# Pairing with a strand and packing around Tyr36: a minibinder for a VOC family protein

The target is a VOC family protein from Alphaproteobacteria; the sequence shown may be one domain of it.

Target sequence: MLGVALLKVPVTDIDHAVAFYEEALGLAARFVAAEYGWAQLDGASVAIALYVPGRGGGDRSPGGSVDFHLSHDRLDELLSTVRRAAPDAAIHDNDDGSRSLEFTDPDGNSIKVMQRG

The starting design is a minibinder of 67 residues.

Starting design: QRRRLSAKEFEDLFEKVIDELLRRGEPLNMRDIARELSERTDGIIVEETARSMANILMAKYMERRRR

Both the structures and the effects described here come from computation on modelled interfaces, not from experiment.

In the starting model, the binder lies against a target strand running from Ala29 to Ala33, and against Tyr36, Trp38 and Gln40 nearby. Its N-terminal loop runs beside the strand: the backbones of binder Arg3 and Leu5 hydrogen-bond to target Arg30, while the side chain of binder Arg4 forms a salt bridge with target Glu22. Helix 1 places Phe10 on target Phe31 and Glu11 within hydrogen-bonding reach of target Tyr36. A second loop, Ile44 to Val46, makes backbone hydrogen bonds to target Gln40, and helix 3 covers Phe31, Tyr36 and Trp38.

## The N-terminal loop beside Arg30 and Phe31

The first step is L5Y, in the binder's N-terminal loop. The mutant is expected to be a stronger binder, and it becomes the running best. Leu5 pairs with target Arg30 through its backbone and rests its side chain on Phe31. Tyr5 keeps the backbone pairing and extends it to Val32, though its packing on Phe31 is no longer seen. Nearby, binder Ala7 gains contact with Tyr36 and Met53 loses Ala33. The extra backbone pairing may account for the gain.

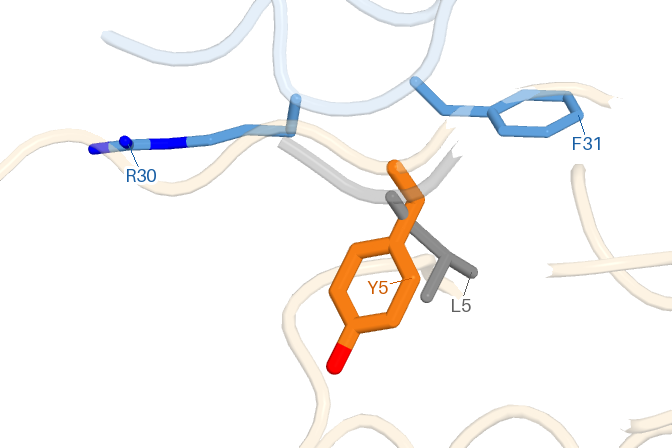
Close-up of L5Y, with the old side chain in gray, the new one in orange and the target's Arg30 and Phe31 in blue. These views use one predicted model apiece and draw its polar contacts as dashes; the text goes by what most predictions agree on, which may be fewer bonds.

The next step, Y5D, changes the same position. Predicted binding is far weaker, so Tyr5 stays. With Asp5 the model no longer places the binder with confidence, and the backbone pairing to Arg30 and Val32 cannot be relied on. A small, charged side chain is probably a poor neighbor for Phe31, and the nearby positive charge of Arg30 does not appear to make up for it.

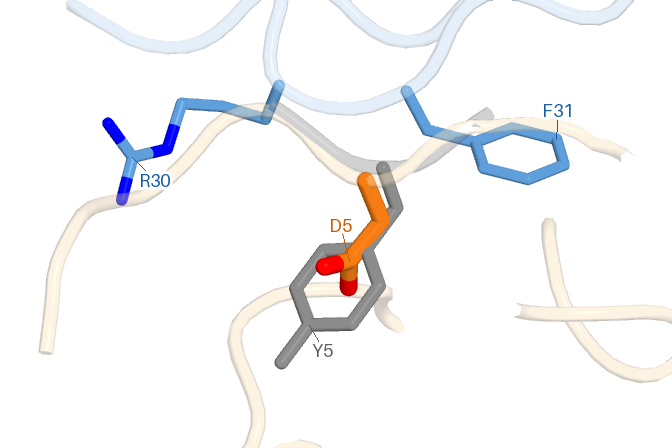
Close-up of Y5D, with the target's Arg30 and Phe31.

## Helices 3 and 1 around Tyr36 and Trp38

T49S trims a side chain on binder helix 3, facing target Trp38 and Gln40. It ranks better and is carried forward. Thr49 hydrogen-bonds to both target residues and packs on Phe31 and Trp38. Ser49 keeps both hydrogen bonds and exchanges the Phe31 contact for one with Gln40. Elsewhere, binder Tyr5 now packs on Phe31, Glu48 on Ala5 and Met53 on Ala33. A likely reading is that the smaller residue keeps the useful hydroxyl while letting its neighbors settle closer.

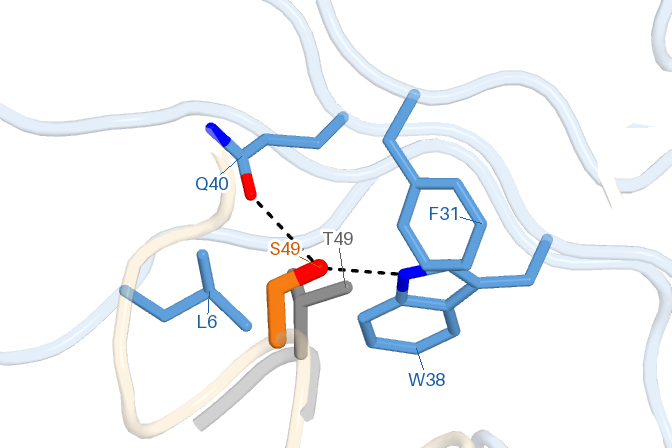
Close-up of T49S, with the target's Leu6, Phe31, Trp38 and Gln40.

E11D shortens an acidic side chain on binder helix 1. The predicted effect is strongly negative, and the running best is unchanged. Glu11 hydrogen-bonds to target Tyr36 and also packs against its ring. Asp11 has the same charge but a shorter reach, and the model loses its confident placement of the binder. Length seems to matter here as well as charge, although a collapse this complete is more than one lost contact readily explains.

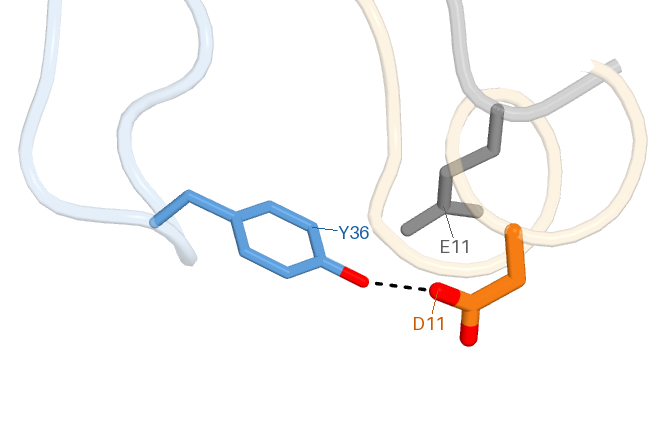
Close-up of E11D, with the target's Tyr36.

K60E reverses a charge toward the end of binder helix 3. It is predicted to make almost no difference, and Lys60 is kept. In the running best, Lys60 packs on target Tyr36; Glu60 hardly reaches it. The contact is therefore probably a minor one, at the margin of the interface.

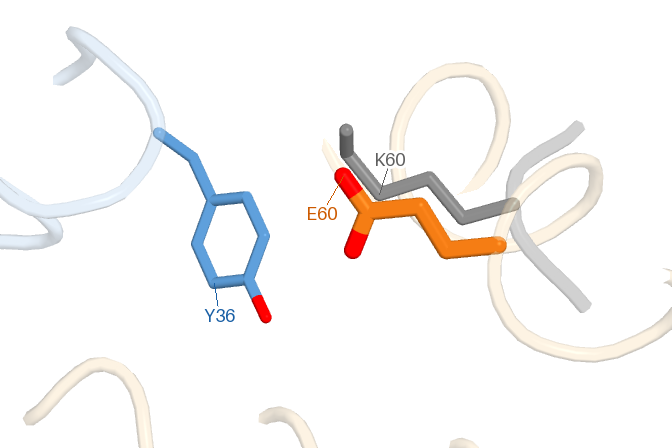
Close-up of K60E, with the target's Tyr36.

With F10Q, an aromatic residue on binder helix 1 becomes a polar one. The mutant is expected to be a much weaker binder, and it is set aside. Phe10 packs on target Phe31, one ring against another. Gln10 is similar in length but polar and without a ring, and no trustworthy placement of the binder remains. The loss of a greasy, aromatic contact is the plausible cause.

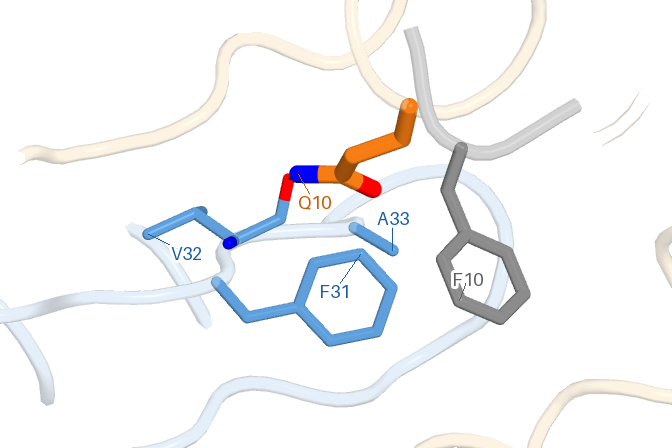
Close-up of F10Q, with the target's Phe31, Val32 and Ala33.

## Arg4, Phe10 and the loop contacts

R4G removes a whole side chain from the binder's N-terminal loop. It ranks worse, and Arg4 is retained. Arg4 forms a salt bridge with target Glu22 and lies over Ala29, Arg30 and Val32. Gly4 leaves only faint contact with Ala29 and Arg30, and neighboring Tyr5 gives up its packing on Phe31. The missing bulk against the strand probably contributes; whether the lost charge does too cannot be told from this mutation alone.

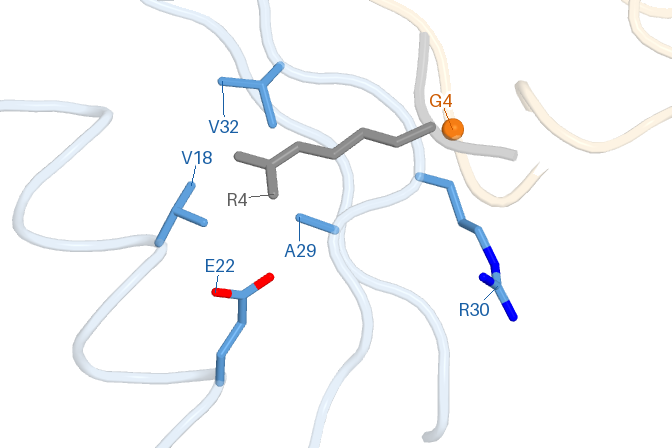
Close-up of R4G, with the target's Val18, Glu22, Ala29, Arg30 and Val32.

F10E returns to helix 1 and puts a negative charge where Phe10 meets target Phe31. Predicted binding is far weaker, and the running best stands. Once again the model offers no dependable position for the binder. An acidic group has little to gain from a hydrophobic ring, which fits the result.

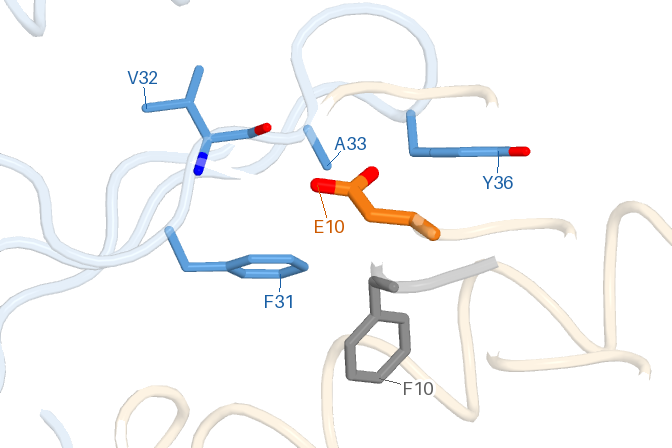
Close-up of F10E, with the target's Phe31, Val32, Ala33 and Tyr36.

I45L makes a modest change in the binder's second loop, swapping one hydrophobic residue for another of the same size but different branching. It is nonetheless predicted to impair binding severely, and Ile45 stays. Both side chains pack on target Phe31. What disappears lies elsewhere: the backbone hydrogen bond from binder Arg2 to Arg30, and the packing of Val46 on Gln40. The shape of the side chain may matter, but these contacts do not fully explain so large a drop.

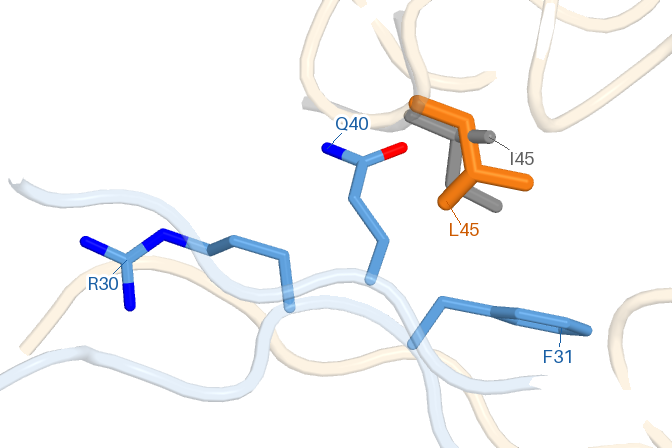
Close-up of I45L, with the target's Arg30, Phe31 and Gln40.

Q1S alters the very first binder residue. The two versions rank about level, and the running best is not replaced. Gln1 only grazes target Arg30, and Ser1 does the same. With so little contact to begin with, there is probably little to win or lose.

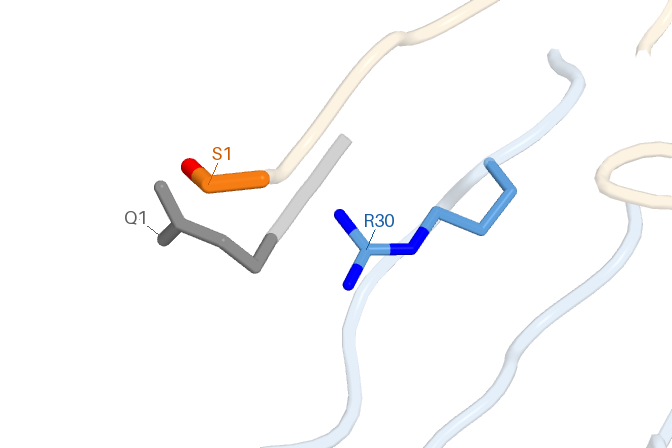
Close-up of Q1S, with the target's Arg30.

## Positions 53, 7 and 10 on the helices

M53V shortens a hydrophobic side chain in the middle of binder helix 3. It is predicted to improve binding, and Val53 joins the running best. Met53 touches target Phe31, Ala33, Tyr36 and Trp38; Val53 keeps all of these but Ala33. Binder Glu48 also loses Ala5, and Ile56 loses Gly56. The contact list thus shrinks and does not explain the gain. One possibility is that valine, less flexible than methionine, gives up less freedom on binding.

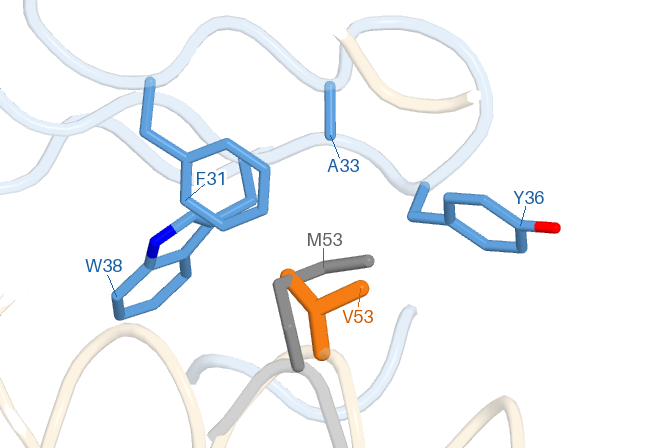
Close-up of M53V, with the target's Phe31, Ala33, Tyr36 and Trp38.

A7Y places a large aromatic side chain near the start of binder helix 1. The predicted effect is strongly negative, and Ala7 remains. Ala7 pairs with target Val32 through its backbone and packs on Ala33 and Tyr36. Tyr7 keeps all of this and adds packing on Glu35 and a hydrogen bond to Tyr36; binder Lys60 gains Tyr36 too. In exchange, Glu11 loses both its hydrogen bond and its packing on Tyr36, and Val53 lets go of the same ring. The bulky newcomer probably crowds out its neighbors.

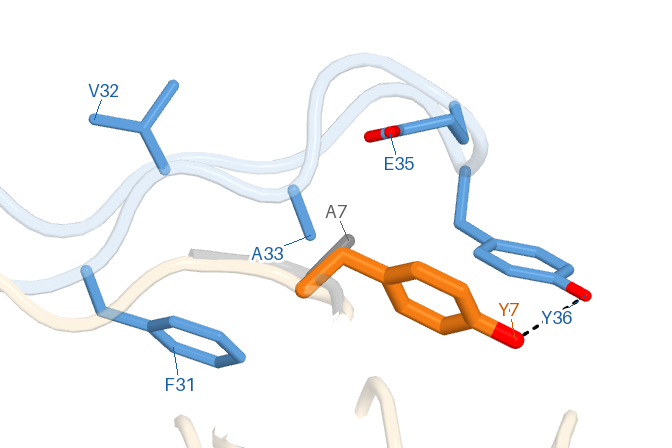
Close-up of A7Y, with the target's Phe31, Val32, Ala33, Glu35 and Tyr36.

F10G strips the side chain from position 10 altogether. The mutant ranks far worse and goes no further. Where Phe10 packs on target Phe31, Gly10 holds no lasting contact with the target. An empty space facing Phe31 seems costly, and glycine may also loosen the helix.

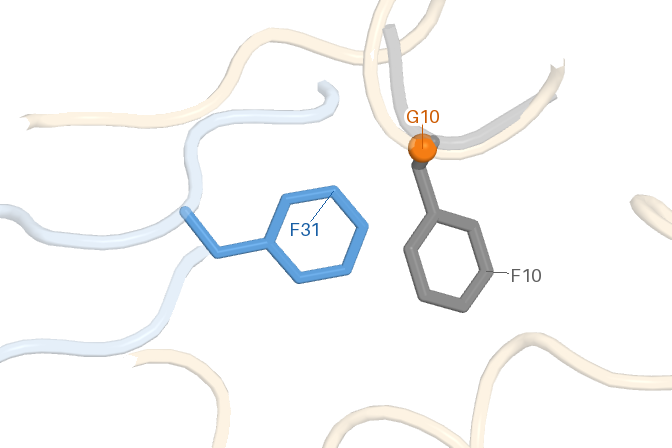
Close-up of F10G, with the target's Phe31.

## The loops again, and position 53

R2L replaces a charged residue in the binder's N-terminal loop. Predicted binding is essentially unchanged, so Arg2 is kept. Arg2 sits close to target Arg30, positive beside positive; Leu2 packs on that arginine instead. Removing the like charge looks favorable on paper, but any benefit appears too small to register.

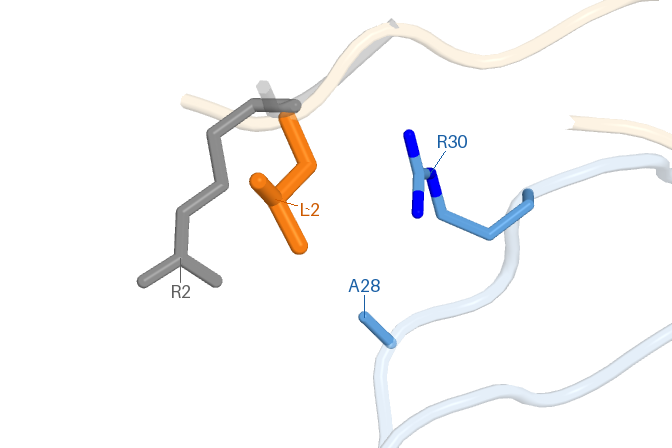
Close-up of R2L, with the target's Ala28 and Arg30.

I45M tries a longer, unbranched hydrophobic residue in the second loop. It is expected to be a weaker binder, and Ile45 holds its place. Met45 still packs on target Phe31, as Ile45 does, so the contacts leave the decline unexplained. A less snug fit by the more flexible chain is one possible reason.

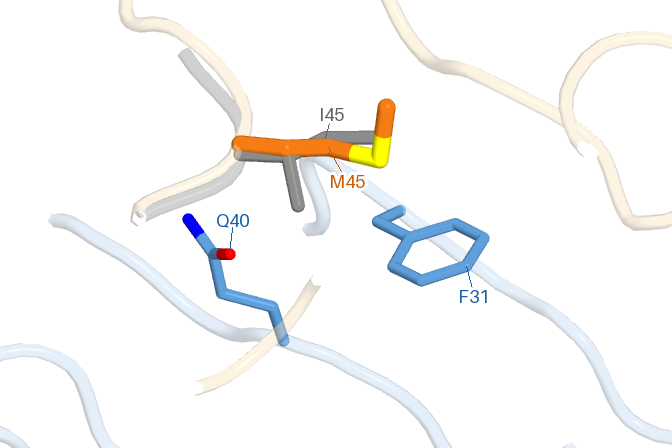
Close-up of I45M, with the target's Phe31 and Gln40.

V53H brings a polar ring to the middle of helix 3. Predicted binding is much weaker, and Val53 stays. Val53 packs on target Phe31, Tyr36 and Trp38; His53 keeps the first two but loses Trp38. Binder Ala7 gains Glu35 and Lys60 gains a hydrogen bond to Tyr36, while Glu11 loses its hydrogen bond and packing there. Polarity in a mostly hydrophobic patch is a reasonable suspect.

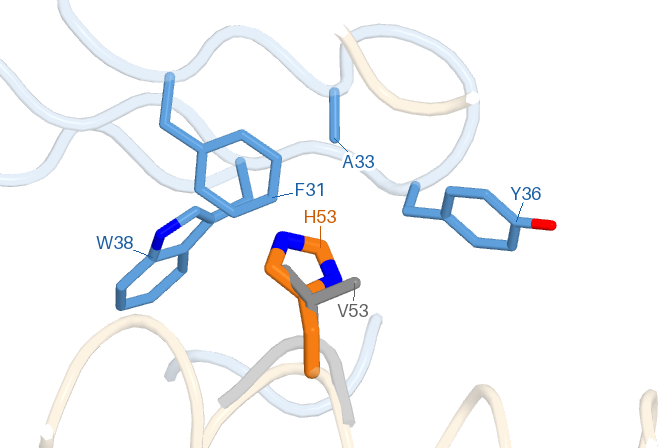
Close-up of V53H, with the target's Phe31, Ala33, Tyr36 and Trp38.

R4P revisits the N-terminal loop with a rigid, uncharged residue. It ranks about the same, and Arg4 is not replaced. The salt bridge with target Glu22 and the side chain's hydrogen bond to the backbone of Ala29 both go, yet Pro4 still packs on Ala29, Arg30 and Val32. That retained packing may offset the lost polar contacts.

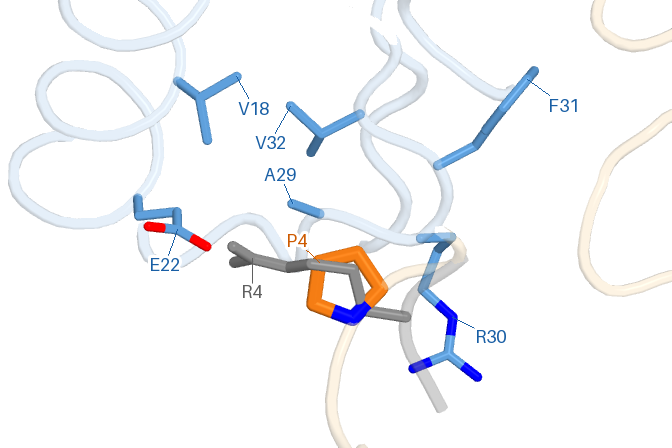
Close-up of R4P, with the target's Val18, Glu22, Ala29, Arg30, Phe31 and Val32.

S6T adds a methyl group between the binder's N-terminal loop and helix 1. No real change is predicted, and Ser6 stays. Either residue makes only fleeting contact with target Phe31 and Val32, which probably explains the indifference.

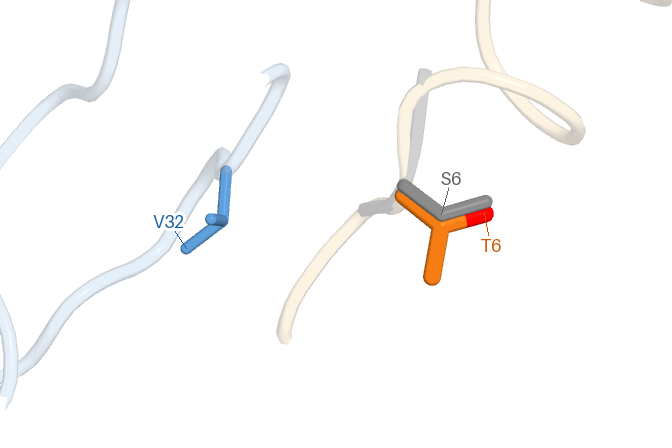
Close-up of S6T, with the target's Val32.

## The final interface and what this target wants

The overall best is the starting design carrying L5Y/T49S/M53V, and it is predicted to bind far more strongly than the start.

Final design: QRRRYSAKEFEDLFEKVIDELLRRGEPLNMRDIARELSERTDGIIVEESARSVANILMAKYMERRRR

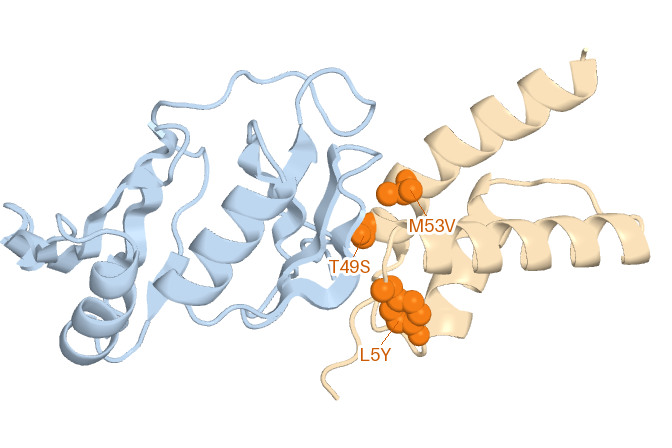
The whole final complex, with the target in pale blue, the binder in pale orange and the side chains that differ from the start as orange spheres.

The predictions favor a binder that pairs its backbone with the target strand at Arg30 and Val32 and lays hydrophobic side chains over Phe31, Tyr36 and Trp38. Position 10 calls most clearly for an aromatic residue: Gln, Glu and Gly all fare far worse than Phe against Phe31. At position 5, Tyr is favored over Leu, and Asp is to be avoided.

Position 11 wants the full length of Glu to reach Tyr36, since Asp is not tolerated. Position 7 should stay small, so that its neighbors can reach that same ring. Position 53 suits a compact hydrophobic residue, with Val ahead of Met and His far behind. At position 49, a small hydroxyl side chain serves Trp38 and Gln40, with Ser ahead of Thr. Position 45 prefers Ile over both Leu and Met, for reasons the contacts do not make clear.

At position 4, packing against the strand seems to matter more than the salt bridge, since Pro matches Arg while Gly does not. Positions 1, 2, 6 and 60 tolerate the single changes tried there, so they offer room to adjust other properties. The broader caution is to avoid polar or charged groups against Phe31, and not to judge a mutation by its number of contacts: A7Y adds several and still ranks far worse, while M53V loses some and ranks better.